# Reading an Antibody Interface on a Bacterial PH Domain

The surface covered here belongs to a PH domain-containing protein from Micromonospora, and the sequence below may be one domain of it. The binder is an antibody Fv whose heavy chain (HC) and light chain (LC) lie across a patch built from strands, a short helical stretch and the loops between them. The patch is mostly greasy, with a positively charged side chain at one edge and exposed backbone along a strand. Structures and outcomes alike are computed, inferred from how a model rates each interface, and none of them is a measurement.

Target, PH domain-containing protein: MASTALTADHLHIRFTAGERMWIRREHLTVPLTAVRDATAVTEPLRLARGARSGLAVSGFVKIGTWGVLGGPRQLVSARAGQPGLHLTVDRAVTGYDEILLSDPTAPTVADAIRHATRSRP

Starting binder, HC then LC: VH: EVQLQQPGPVLVKPGASVRMSCKASGYTFTEYPMNWVKQSHGKSLEWIGIILPDDGLTKYNQKFKGKATLTVDTSSSTAYMELNSLTSEDSAVYYCTRMVFLINPEDLTSYWGQGTSVTVSS VL: DVVLTQTPLSLPVNIGDQASISCKSTKSLLDIDGNTYLDWYLQKPGQSPQLLIYLVSNRASGVPDRFSGSGSGTDFTLKISRVEAEDLGVYYCFQHGDNFTFGSGTKLEIK

Here is the predicted structure of the unmutated complex.
Amino acid sequence: MASTALTADHLHIRFTAGERMWIRREHLTVPLTAVRDATAVTEPLRLARGARSGLAVSGFVKIGTWGVLGGPRQLVSARAGQPGLHLTVDRAVTGYDEILLSDPTAPTVADAIRHATRSRP
Amino acid sequence: EVQLQQPGPVLVKPGASVRMSCKASGYTFTEYPMNWVKQSHGKSLEWIGIILPDDGLTKYNQKFKGKATLTVDTSSSTAYMELNSLTSEDSAVYYCTRMVFLINPEDLTSYWGQGTSVTVSS
Amino acid sequence: DVVLTQTPLSLPVNIGDQASISCKSTKSLLDIDGNTYLDWYLQKPGQSPQLLIYLVSNRASGVPDRFSGSGSGTDFTLKISRVEAEDLGVYYCFQHGDNFTFGSGTKLEIK
Repeated sequence: MASTALTADHLHIRFTAGERMWIRREHLTVPLTAVRDATAVTEPLRLARGARSGLAVSGFVKIGTWGVLGGPRQLVSARAGQPGLHLTVDRAVTGYDEILLSDPTAPTVADAIRHATRSRP
Repeated sequence: EVQLQQPGPVLVKPGASVRMSCKASGYTFTEYPMNWVKQSHGKSLEWIGIILPDDGLTKYNQKFKGKATLTVDTSSSTAYMELNSLTSEDSAVYYCTRMVFLINPEDLTSYWGQGTSVTVSS
Repeated sequence: DVVLTQTPLSLPVNIGDQASISCKSTKSLLDIDGNTYLDWYLQKPGQSPQLLIYLVSNRASGVPDRFSGSGSGTDFTLKISRVEAEDLGVYYCFQHGDNFTFGSGTKLEIK
């Protein structure tokens, strides 16, 4: 699964070897100024929508980009049976409208991001 | 190019277990899920389960839960399936396969092993 | 569980004929993401299965344009516009939405 590291002003997302082919990047650095919302969700797999470029095994795993022909452009690394992080982000800065990541610690990470974004000017 | 190598035929006794391999070459093993498929003589194909080599995550057909166990060894690019408590109904050809689950012009085909024939005989 | 029923089970043809194979699902194969997860495979005599069509209508790499797939929801069709000797074998539809399943198979054979 992808890993996250939160600093004072950035969220760093690093993808595994198995994810990089489908996502077409090794990492994504998201300035917290570009995060509009961060929530924990119980089934991130179900939030992927639209045309895709990536791996999809419905009900099991989705890795890649959704919304490539219209609608919100989503970066997705989601697996069944785990909670996840749902970010709404600035497309001009990140290249995506949303980020969906399976993460067993998603409630803690989402809360930390929301606290960090609320304390910014 | 992409190859999935499976062992030749095996003969086993009822009640025994068998573990068969699927050695992958020609691609990065951790990038793709691996599927296993059963084909009984004169019958249709049955999906057994899928494993993600990257983290070992599995999903099984309900019929094969408790019967089949899927694992991987990423250092040797090898997937494994173990079948336990064998009966004559388990006699079949077993395929490993890298199926295509995406729209990507570069990966628009599937790769299959040649199959391992398992015969359960007393 | 999703069941895929193929008709016919056996389809005798002459070389050059058009062939049509039906696959019917007990459950809609349209996923919540808007994609329909229905593929077609061919198993030629003595060979492993090979992918022909993915996501209803997209031809796999190296598959001739005489093969076409169509359908939606629960009803799907594979067509071969002009059968060639290399097309003979057993055709399977395959769904991978939930608890992946193969269809019963359709044997394409010479009259």

Numbering runs sequentially along each chain. On the target, Met21 and Trp22 form the helical side, Arg52 to Val57 a central strand, and Phe60 and Val61 the next strand, with Arg79 nearby. In the starting design, CDR-H1 covers the helical side, CDR-H2 lies over Phe60 and reaches Arg79, CDR-H3 runs along the central strand, and the light chain borders Ser58 and Gly50. Each variant below is compared with the template, meaning the best design so far.

## CDR-H2 and CDR-H3 over Phe60, Trp22 and Arg79

What happens with HC Thr58→Pro + HC Glu106→Asn, one mutation in CDR-H2 at the rim of the target's Phe60 and one in CDR-H3?

The variant ranks lower, so the template stays. Thr58 only grazes Phe60 and Glu106 has no lasting contact with the target, so little direct binding is at stake. The model does not settle on a placement for the variant, which leaves no new contacts to read. Proline stiffens a backbone, and this may disturb CDR-H2, though the pair cannot be separated.

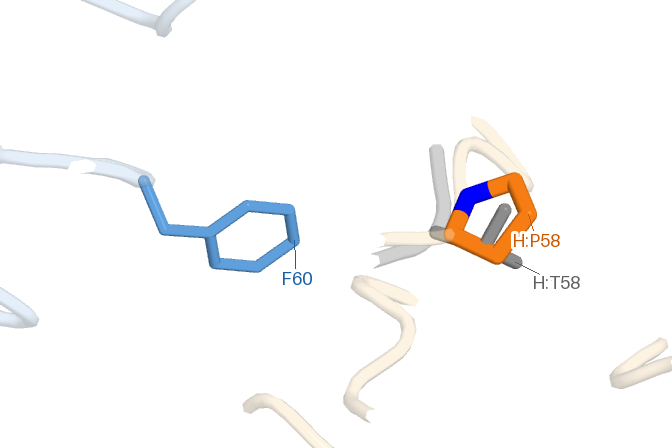
In this close-up of HC Thr58→Pro, the old side chain is gray, the new one orange and the target's Phe60 blue. Dashes in these pictures mark polar contacts in a single prediction; the text counts only contacts that most of the models share.

How does the template respond to HC Leu57→Phe + HC Leu102→Ala, which enlarges a CDR-H2 side chain and trims one in CDR-H3?

Predicted affinity rises by a large margin, and both mutations carry forward. Phe57 keeps Leu57's packing on Phe60 and Arg79 and adds Ala80. Ala102 still packs on Trp22 but gives up Gly54 and Leu55. Next to it, HC Ile103 gains a backbone-to-backbone hydrogen bond with Gly54, while HC Leu52 loses Val61 and HC Phe101 loses Leu55. A smaller residue 102 may let the loop settle better against the strand, but the gain belongs to the pair.

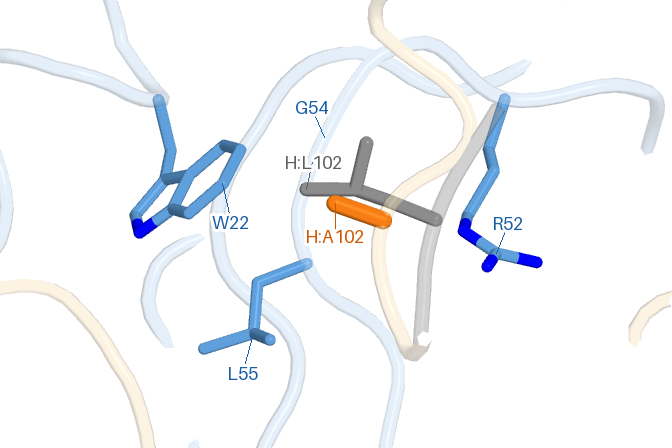
Close-up of HC Leu102→Ala with the target's Trp22, Arg52, Gly54 and Leu55.

Next, HC Asp54→Arg + HC Phe57→Ile reverses a charge in CDR-H2 and replaces an aromatic ring with a branched aliphatic chain. Does the template tolerate it?

This variant is computed to be strongly unfavorable, and the template is kept. Asp54 had a hydrogen bond to Thr16 and a salt bridge with Arg79; Arg54 merely brushes Ala17 and Gly18. Ile57 holds none of Phe57's contacts with Phe60, Arg79 and Ala80. New packing of HC Glu31 on Gly18 and HC Leu52 on Val61 does not make up for this. The likely reason is charge: a positive side chain cannot form a salt bridge with Arg79.

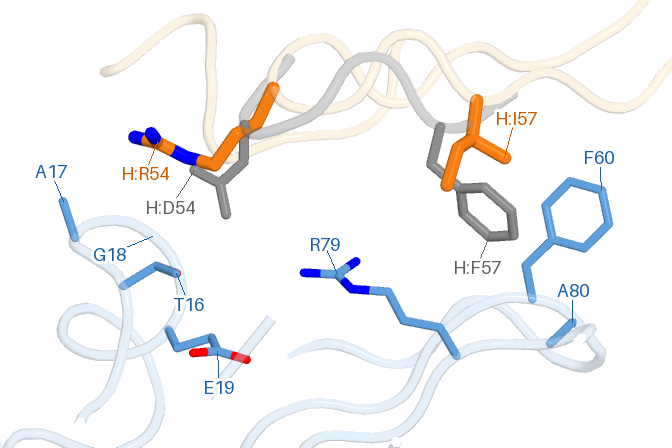
Close-up of HC Asp54→Arg and HC Phe57→Ile with target residues including Thr16, Glu19, Phe60 and Arg79.

## CDR-L1 by Gly50 and CDR-H1 by Met21

What is the effect of HC Asp55→Gly + HC Phe57→Leu + HC Leu108→Gln + LC Asp33→Tyr, three heavy-chain mutations and one in CDR-L1?

The variant ranks higher and becomes the template. Gly55 gives up a salt bridge with Arg79, and Leu57, the starting residue again, packs on Phe60 alone. Residue 108 has no steady target contact either way. LC Asp33 had a backbone pairing with Gly50, a salt bridge with Lys62 and a hydrogen bond to Trp66; LC Tyr33 instead packs on Arg49, and its side chain hydrogen-bonds to the backbone of Arg46. HC Glu31 now reaches Gly18, and HC Leu52 reaches Val61 and Arg79. Tyrosine's combination of a flat ring and a polar hydroxyl may suit this edge, though no single mutation can be credited.

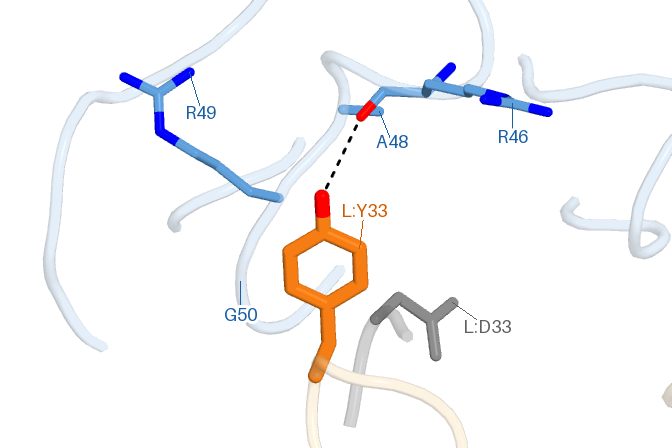
Close-up of LC Asp33→Tyr, with the old binder laid onto the new pose and the target's Arg46, Ala48, Arg49 and Gly50 drawn.

Consider HC Glu31→Ile + HC Pro33→Glu, which removes one acid from CDR-H1 and places another two residues along. Is the exchange neutral?

It is not: predicted affinity falls, and the template stands. Ile31 keeps everything Glu31 had, namely packing on Gly18 and Met21 and a hydrogen bond from its backbone to Trp22. Pro33 packed on the target's Leu55, which Glu33 scarcely meets. HC Tyr32 also loses Met21, and HC Leu52 loses Arg79. A plausible reason is that a charged side chain is poorly matched to greasy Leu55.

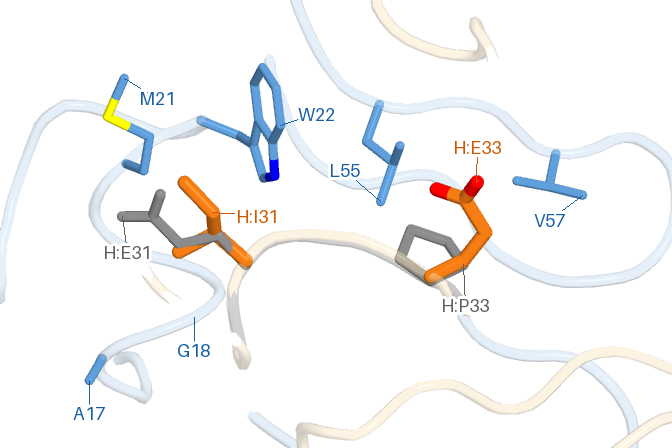
Close-up of HC Glu31→Ile and HC Pro33→Glu with the target's Met21, Trp22 and Leu55 among the residues drawn.

## The central strand, Arg52 to Val57

Four mutations come together in HC Ala102→Pro + HC Ile103→Val + LC Tyr33→Phe + LC Gly97→Tyr, two in CDR-H3, one in CDR-L1 and one in CDR-L3. How does the variant fare?

It ranks far lower, and nothing is carried forward. In the template, Ala102 packs on Trp22, Ile103 packs on Arg52 and pairs backbone to backbone with Gly54, LC Tyr33 serves the Arg46 and Arg49 edge, and the backbone of LC Gly97 hydrogen-bonds to Ser58. The variant has no dependable modelled placement, so the fate of these contacts is unknown. Proline's rigid ring may upset CDR-H3, but the other three mutations could contribute as much.

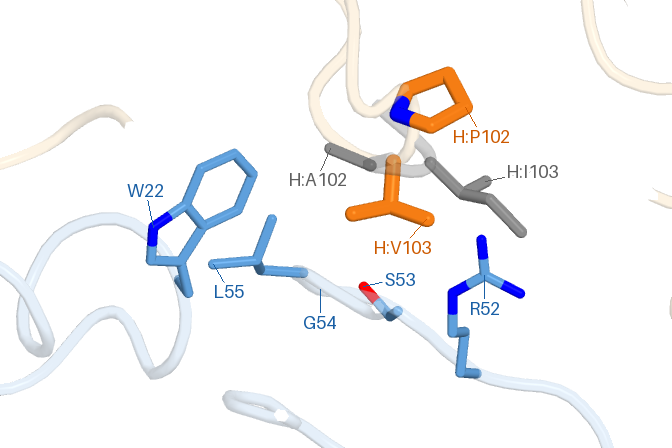
Close-up of HC Ile103→Val and HC Ala102→Pro with the target's Trp22, Arg52, Ser53, Gly54 and Leu55.

What does HC Pro33→Leu + HC Ile50→Glu + HC Leu57→Gly + HC Thr58→Val do to the greasy floor shared by CDR-H1 and CDR-H2?

It is predicted to diminish binding severely, and the template is unchanged. Pro33 packs on Leu55, Ile50 on Val57 and Phe60, Leu57 on Phe60, and Thr58 only skims Phe60. Again the model offers no reliable arrangement to compare. Putting a charge at residue 50, between two hydrophobic target residues, is a likely contributor, but the variant does not isolate it.

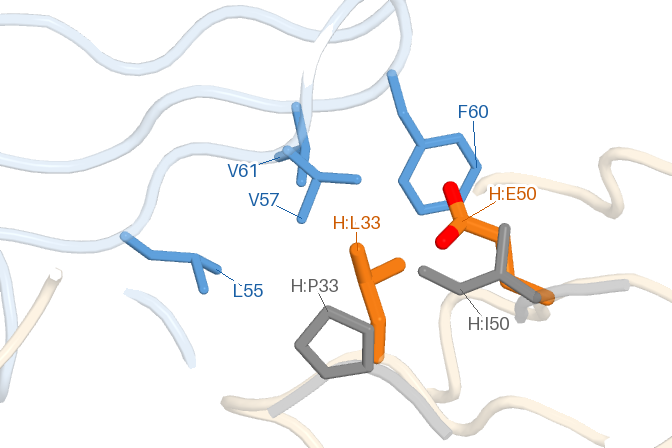
Close-up of HC Pro33→Leu and HC Ile50→Glu, with the variant laid onto the earlier design's pose and the target's Leu55, Val57, Phe60 and Val61 drawn.

Now take HC Asp54→Asn + HC Phe101→Val + HC Ile103→Leu + HC Asn104→Ala, where each replacement is fairly close in size or character. Are such modest steps tolerated?

Taken together they are computed to be highly unfavorable, and the template remains. Asp54 touches and hydrogen-bonds Thr16 and forms a salt bridge with Arg79, despite lying near the like-charged Glu19. The backbone of Phe101 hydrogen-bonds with Arg52 and Ala56 while its ring packs on Val57. Ile103 holds Arg52 and Gly54, and Asn104 has only a faint touch on Trp22. No trustworthy placement emerges for the variant. Asparagine is similar in shape to aspartate but uncharged, so losing the salt bridge is one probable cost among several.

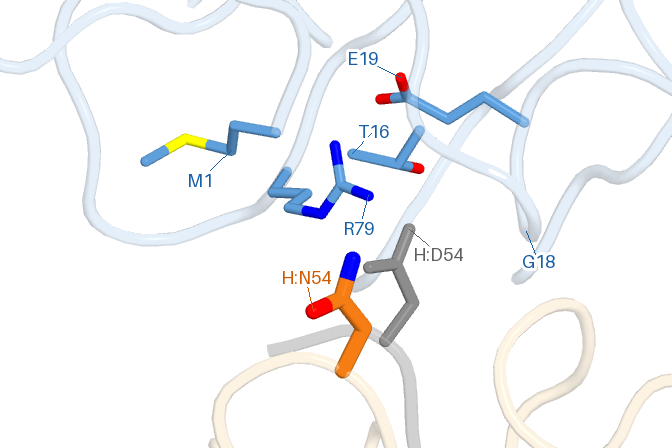
Close-up of HC Asp54→Asn, with the variant laid onto the earlier design's pose and the target's Met1, Thr16, Gly18, Glu19 and Arg79 drawn.

Can the strand accept HC Ile51→Phe + HC Phe101→Asp + HC Ala102→Ile + LC Phe100→Leu?

Predicted affinity drops steeply, and none of the four is kept. Ile51 has just a marginal contact with Phe60, but Phe101 and LC Phe100 both pack on Val57, and Ala102 packs on Trp22. The pose is too uncertain to show what replaces them. An acid in place of Phe101 would suit hydrophobic Val57 poorly, which may explain part of the drop.

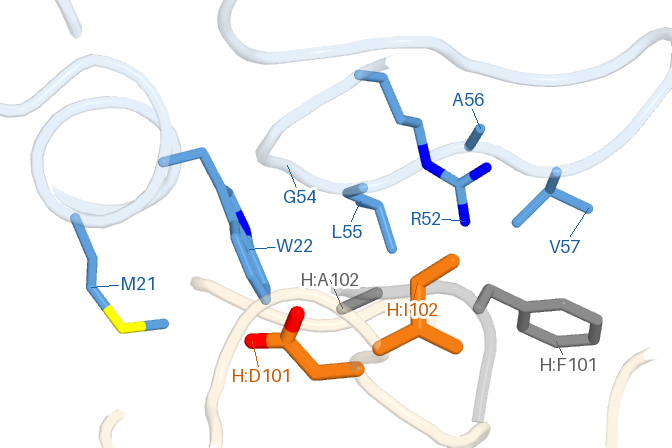
Close-up of HC Phe101→Asp and HC Ala102→Ile, with the variant laid onto the earlier design's pose and target residues from Met21 to Val57 drawn.

## The light-chain border and Ser58

What follows from HC Thr58→Val + LC Val56→Gly, one mutation at the rim of Phe60 and one in CDR-L2 away from the target?

The variant is predicted to be beneficial, and it becomes the template. Yet the contacts hardly explain why: Val58 skims Phe60 just as Thr58 did, and LC residue 56 has no steady contact before or after. The cause stays open, as does the share owed to each mutation.

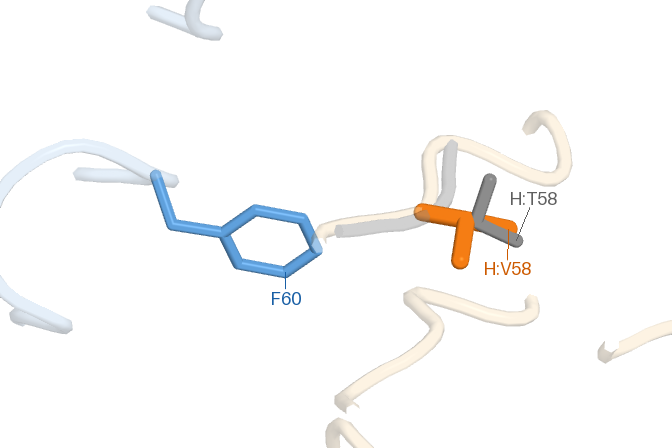
Close-up of HC Thr58→Val with the target's Phe60.

How does HC Ser110→Ala + LC Leu30→Val + LC Ile32→Ser + LC Tyr37→Glu, with three of its four mutations in CDR-L1, compare?

It ranks higher, and all four mutations enter the template. Three of the positions, HC 110 and LC 30 and 32, lack steady target contacts both before and after. The visible change is at LC residue 37, where tyrosine had no lasting contact and glutamate forms a hydrogen bond to Ser58. A polar acid facing a serine hydroxyl is a sensible match, and it may account for some of the gain.

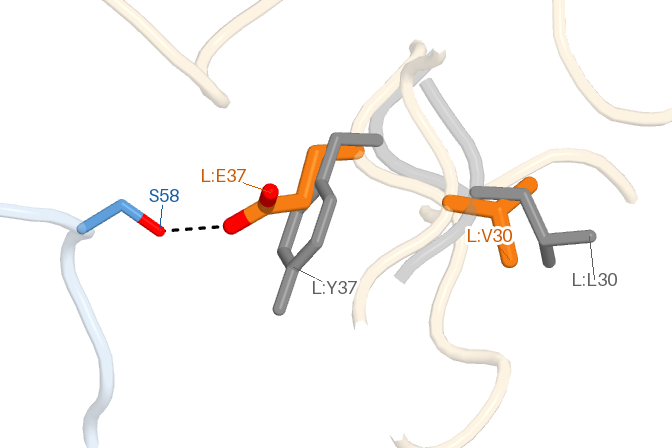
Close-up of LC Tyr37→Glu and LC Leu30→Val with the target's Ser58.

Does HC Ile103→His + LC Glu37→Pro preserve the hold on Arg52 and Ser58?

Only in part, and the variant ranks lower, leaving the template in place. Ile103 packed on Arg52, whereas His103 makes slight contact with Arg52 and Gly54. LC Pro37 loses the hydrogen bond to Ser58, although the backbone of LC Gly97 now supplies one. Proline's side chain cannot hydrogen-bond, which explains the loss at residue 37 but not necessarily the whole result.

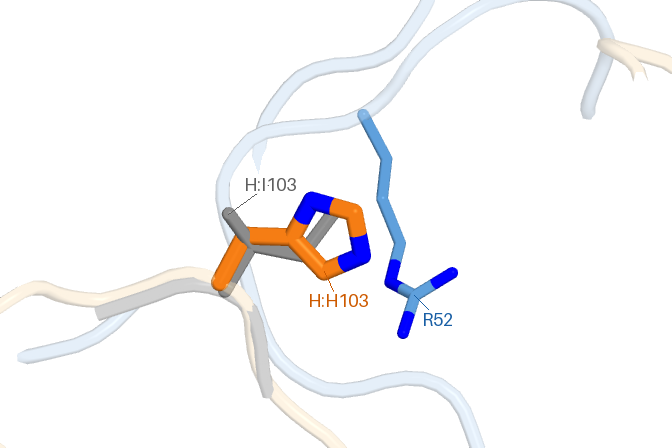
Close-up of HC Ile103→His with the target's Arg52.

## Phe60, Arg79 and the surrounding rim

HC Leu57→Arg + LC Glu37→Tyr gives CDR-H2 a longer, charged side chain and returns LC residue 37 to its starting identity. Is the longer reach worth it?

The model says no: the variant is predicted to be deleterious, and the template holds. Arg57 still packs on Phe60 and Arg79 and even extends to Gln82. LC Tyr37, however, barely meets Ser58, and the hydrogen bond is gone. Like charges repel, so an arginine beside Arg79 may also carry a cost.

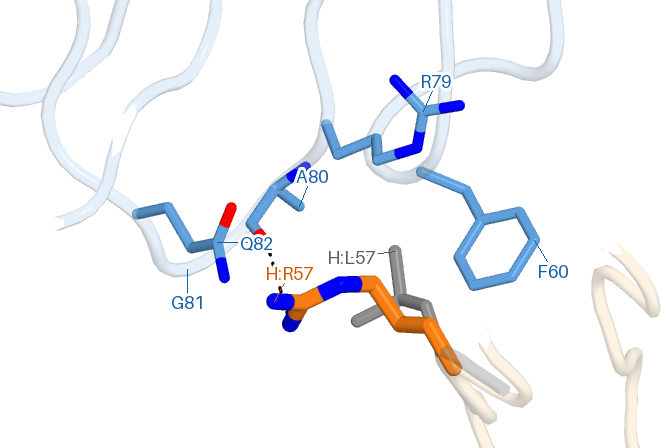
Close-up of HC Leu57→Arg with the target's Phe60, Arg79, Ala80, Gly81 and Gln82.

What about HC Ile50→Met + HC Leu57→Tyr + HC Lys59→Arg + LC Leu55→Met, which largely exchanges side chains for others of similar bulk or charge?

Predicted affinity falls, and the template is retained, even though the contacts look as good or better. Met50 keeps Val57 and Phe60. Tyr57 keeps Phe60 and Arg79 and adds Gln82. Arg59 still packs on Phe60, and its side chain gains a hydrogen bond to the backbone of Gly59. LC Met55 touches Arg52 as lightly as before, and the side chain of LC Tyr33 gains a hydrogen bond to the backbone of Gly50. The contacts therefore do not explain the decline.

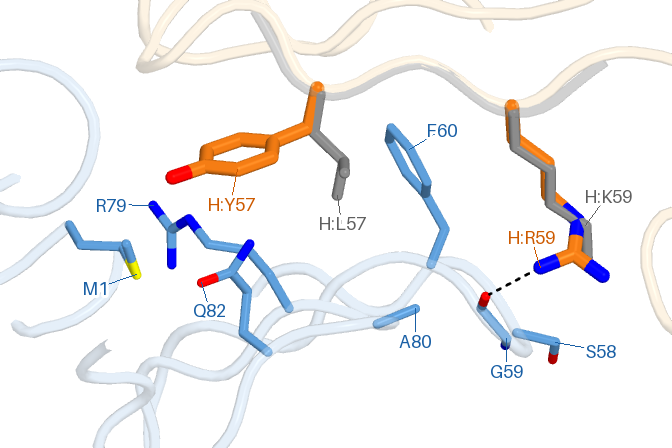
Close-up of HC Leu57→Tyr and HC Lys59→Arg with target residues including Gly59, Phe60, Arg79 and Gln82.

How does the template take HC Leu57→Ile + LC Ser32→Ile + LC Tyr33→Phe + LC Gly97→Leu?

Poorly, since the variant ranks lower and is set aside. At the mutated positions almost nothing changes: Ile57 packs on Phe60 and Arg79, LC Phe33 packs on Gly50, LC Leu97 grazes Ser58, and LC Ile32 has no steady contact. The losses lie elsewhere, in HC Ile103's packing on Arg52 and LC Glu37's hydrogen bond to Ser58. Added bulk in the light chain may shift its position slightly, but which mutation matters is unclear.

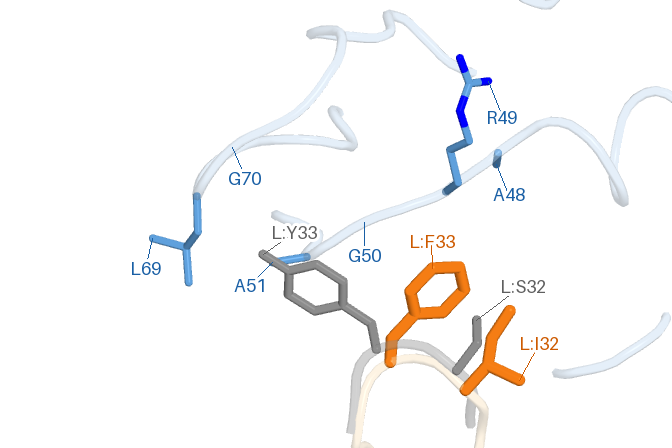
Close-up of LC Tyr33→Phe and LC Ser32→Ile with the target's Arg49, Gly50 and Ala51 among the residues drawn.

Finally, what comes of HC Ile50→Tyr + HC Leu57→Phe + HC Ala102→Leu + LC Asn35→Gln, which brings back the starting leucine at HC 102?

The variant is computed to be far less favorable, and the template survives. Ile50 packs on Val57 and Phe60, Leu57 on Phe60 and Arg79, and Ala102 on Trp22, while LC Asn35 only brushes Arg52. No firm pose is available for the replacements. Extra bulk at several packed positions at once may be hard to fit, though the contributions cannot be divided.

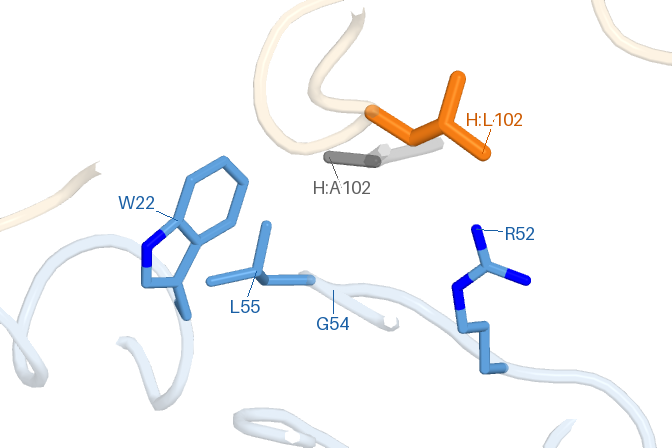
Close-up of HC Ala102→Leu, with the variant laid onto the earlier design's pose and the target's Trp22, Arg52, Gly54 and Leu55 drawn.

## The best design and what this surface wants

The best design is the variant that introduced LC Tyr37→Glu with its three companions. It ranks far above the starting binder, and its interface is modelled with confidence.

Final binder, HC then LC: VH: EVQLQQPGPVLVKPGASVRMSCKASGYTFTEYPMNWVKQSHGKSLEWIGIILPDGGLVKYNQKFKGKATLTVDTSSSTAYMELNSLTSEDSAVYYCTRMVFAINPEDQTAYWGQGTSVTVSS VL: DVVLTQTPLSLPVNIGDQASISCKSTKSLVDSYGNTELDWYLQKPGQSPQLLIYLGSNRASGVPDRFSGSGSGTDFTLKISRVEAEDLGVYYCFQHGDNFTFGSGTKLEIK

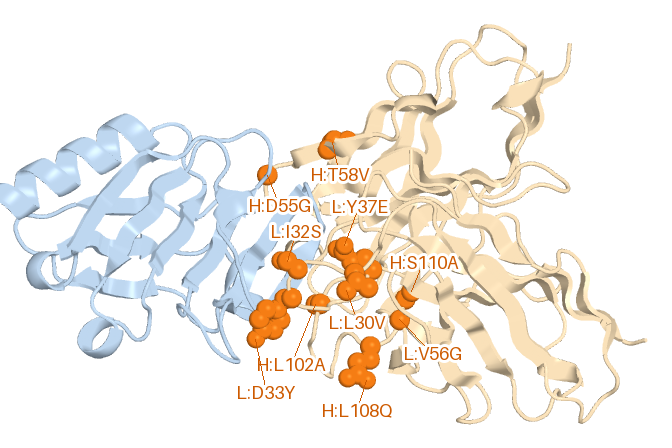
The whole final complex, with the target in pale blue, the binder in pale orange and the side chains that differ from the start as orange spheres.

The predictions favor a greasy center framed by a few well-placed polar contacts. Over Val57 and Phe60, HC Ile50 is best left as a medium-sized hydrophobic residue; glutamate, methionine and tyrosine all appear only in lower-ranked variants. HC Leu57 serves well over Phe60 and Arg79. Phenylalanine there has a mixed history, and isoleucine, arginine and tyrosine occur only in variants that fall. HC Pro33 suits Leu55 better than glutamate or leucine appears to.

Beside Arg79 and Thr16, the predictions favor an acid at HC 54, since both arginine and asparagine accompany large drops. The neighboring acid at HC 55 seems dispensable, because glycine there is part of a variant that rises.

Along the central strand, they favor keeping HC Phe101 for Val57, a small alanine at HC 102 against Trp22, and HC Ile103 on Arg52. Proline, isoleucine and leucine at HC 102 all coincide with steep declines. On the light chain, they favor tyrosine at residue 33 near Gly50 and glutamate at residue 37 for Ser58.

What to avoid, then, is charge placed against the greasy center, loss of the acid facing Arg79, and added bulk at HC 102. Most of these mutations were made in company, so each lesson is a lead to test one change at a time, and contacts alone do not always foretell the ranking.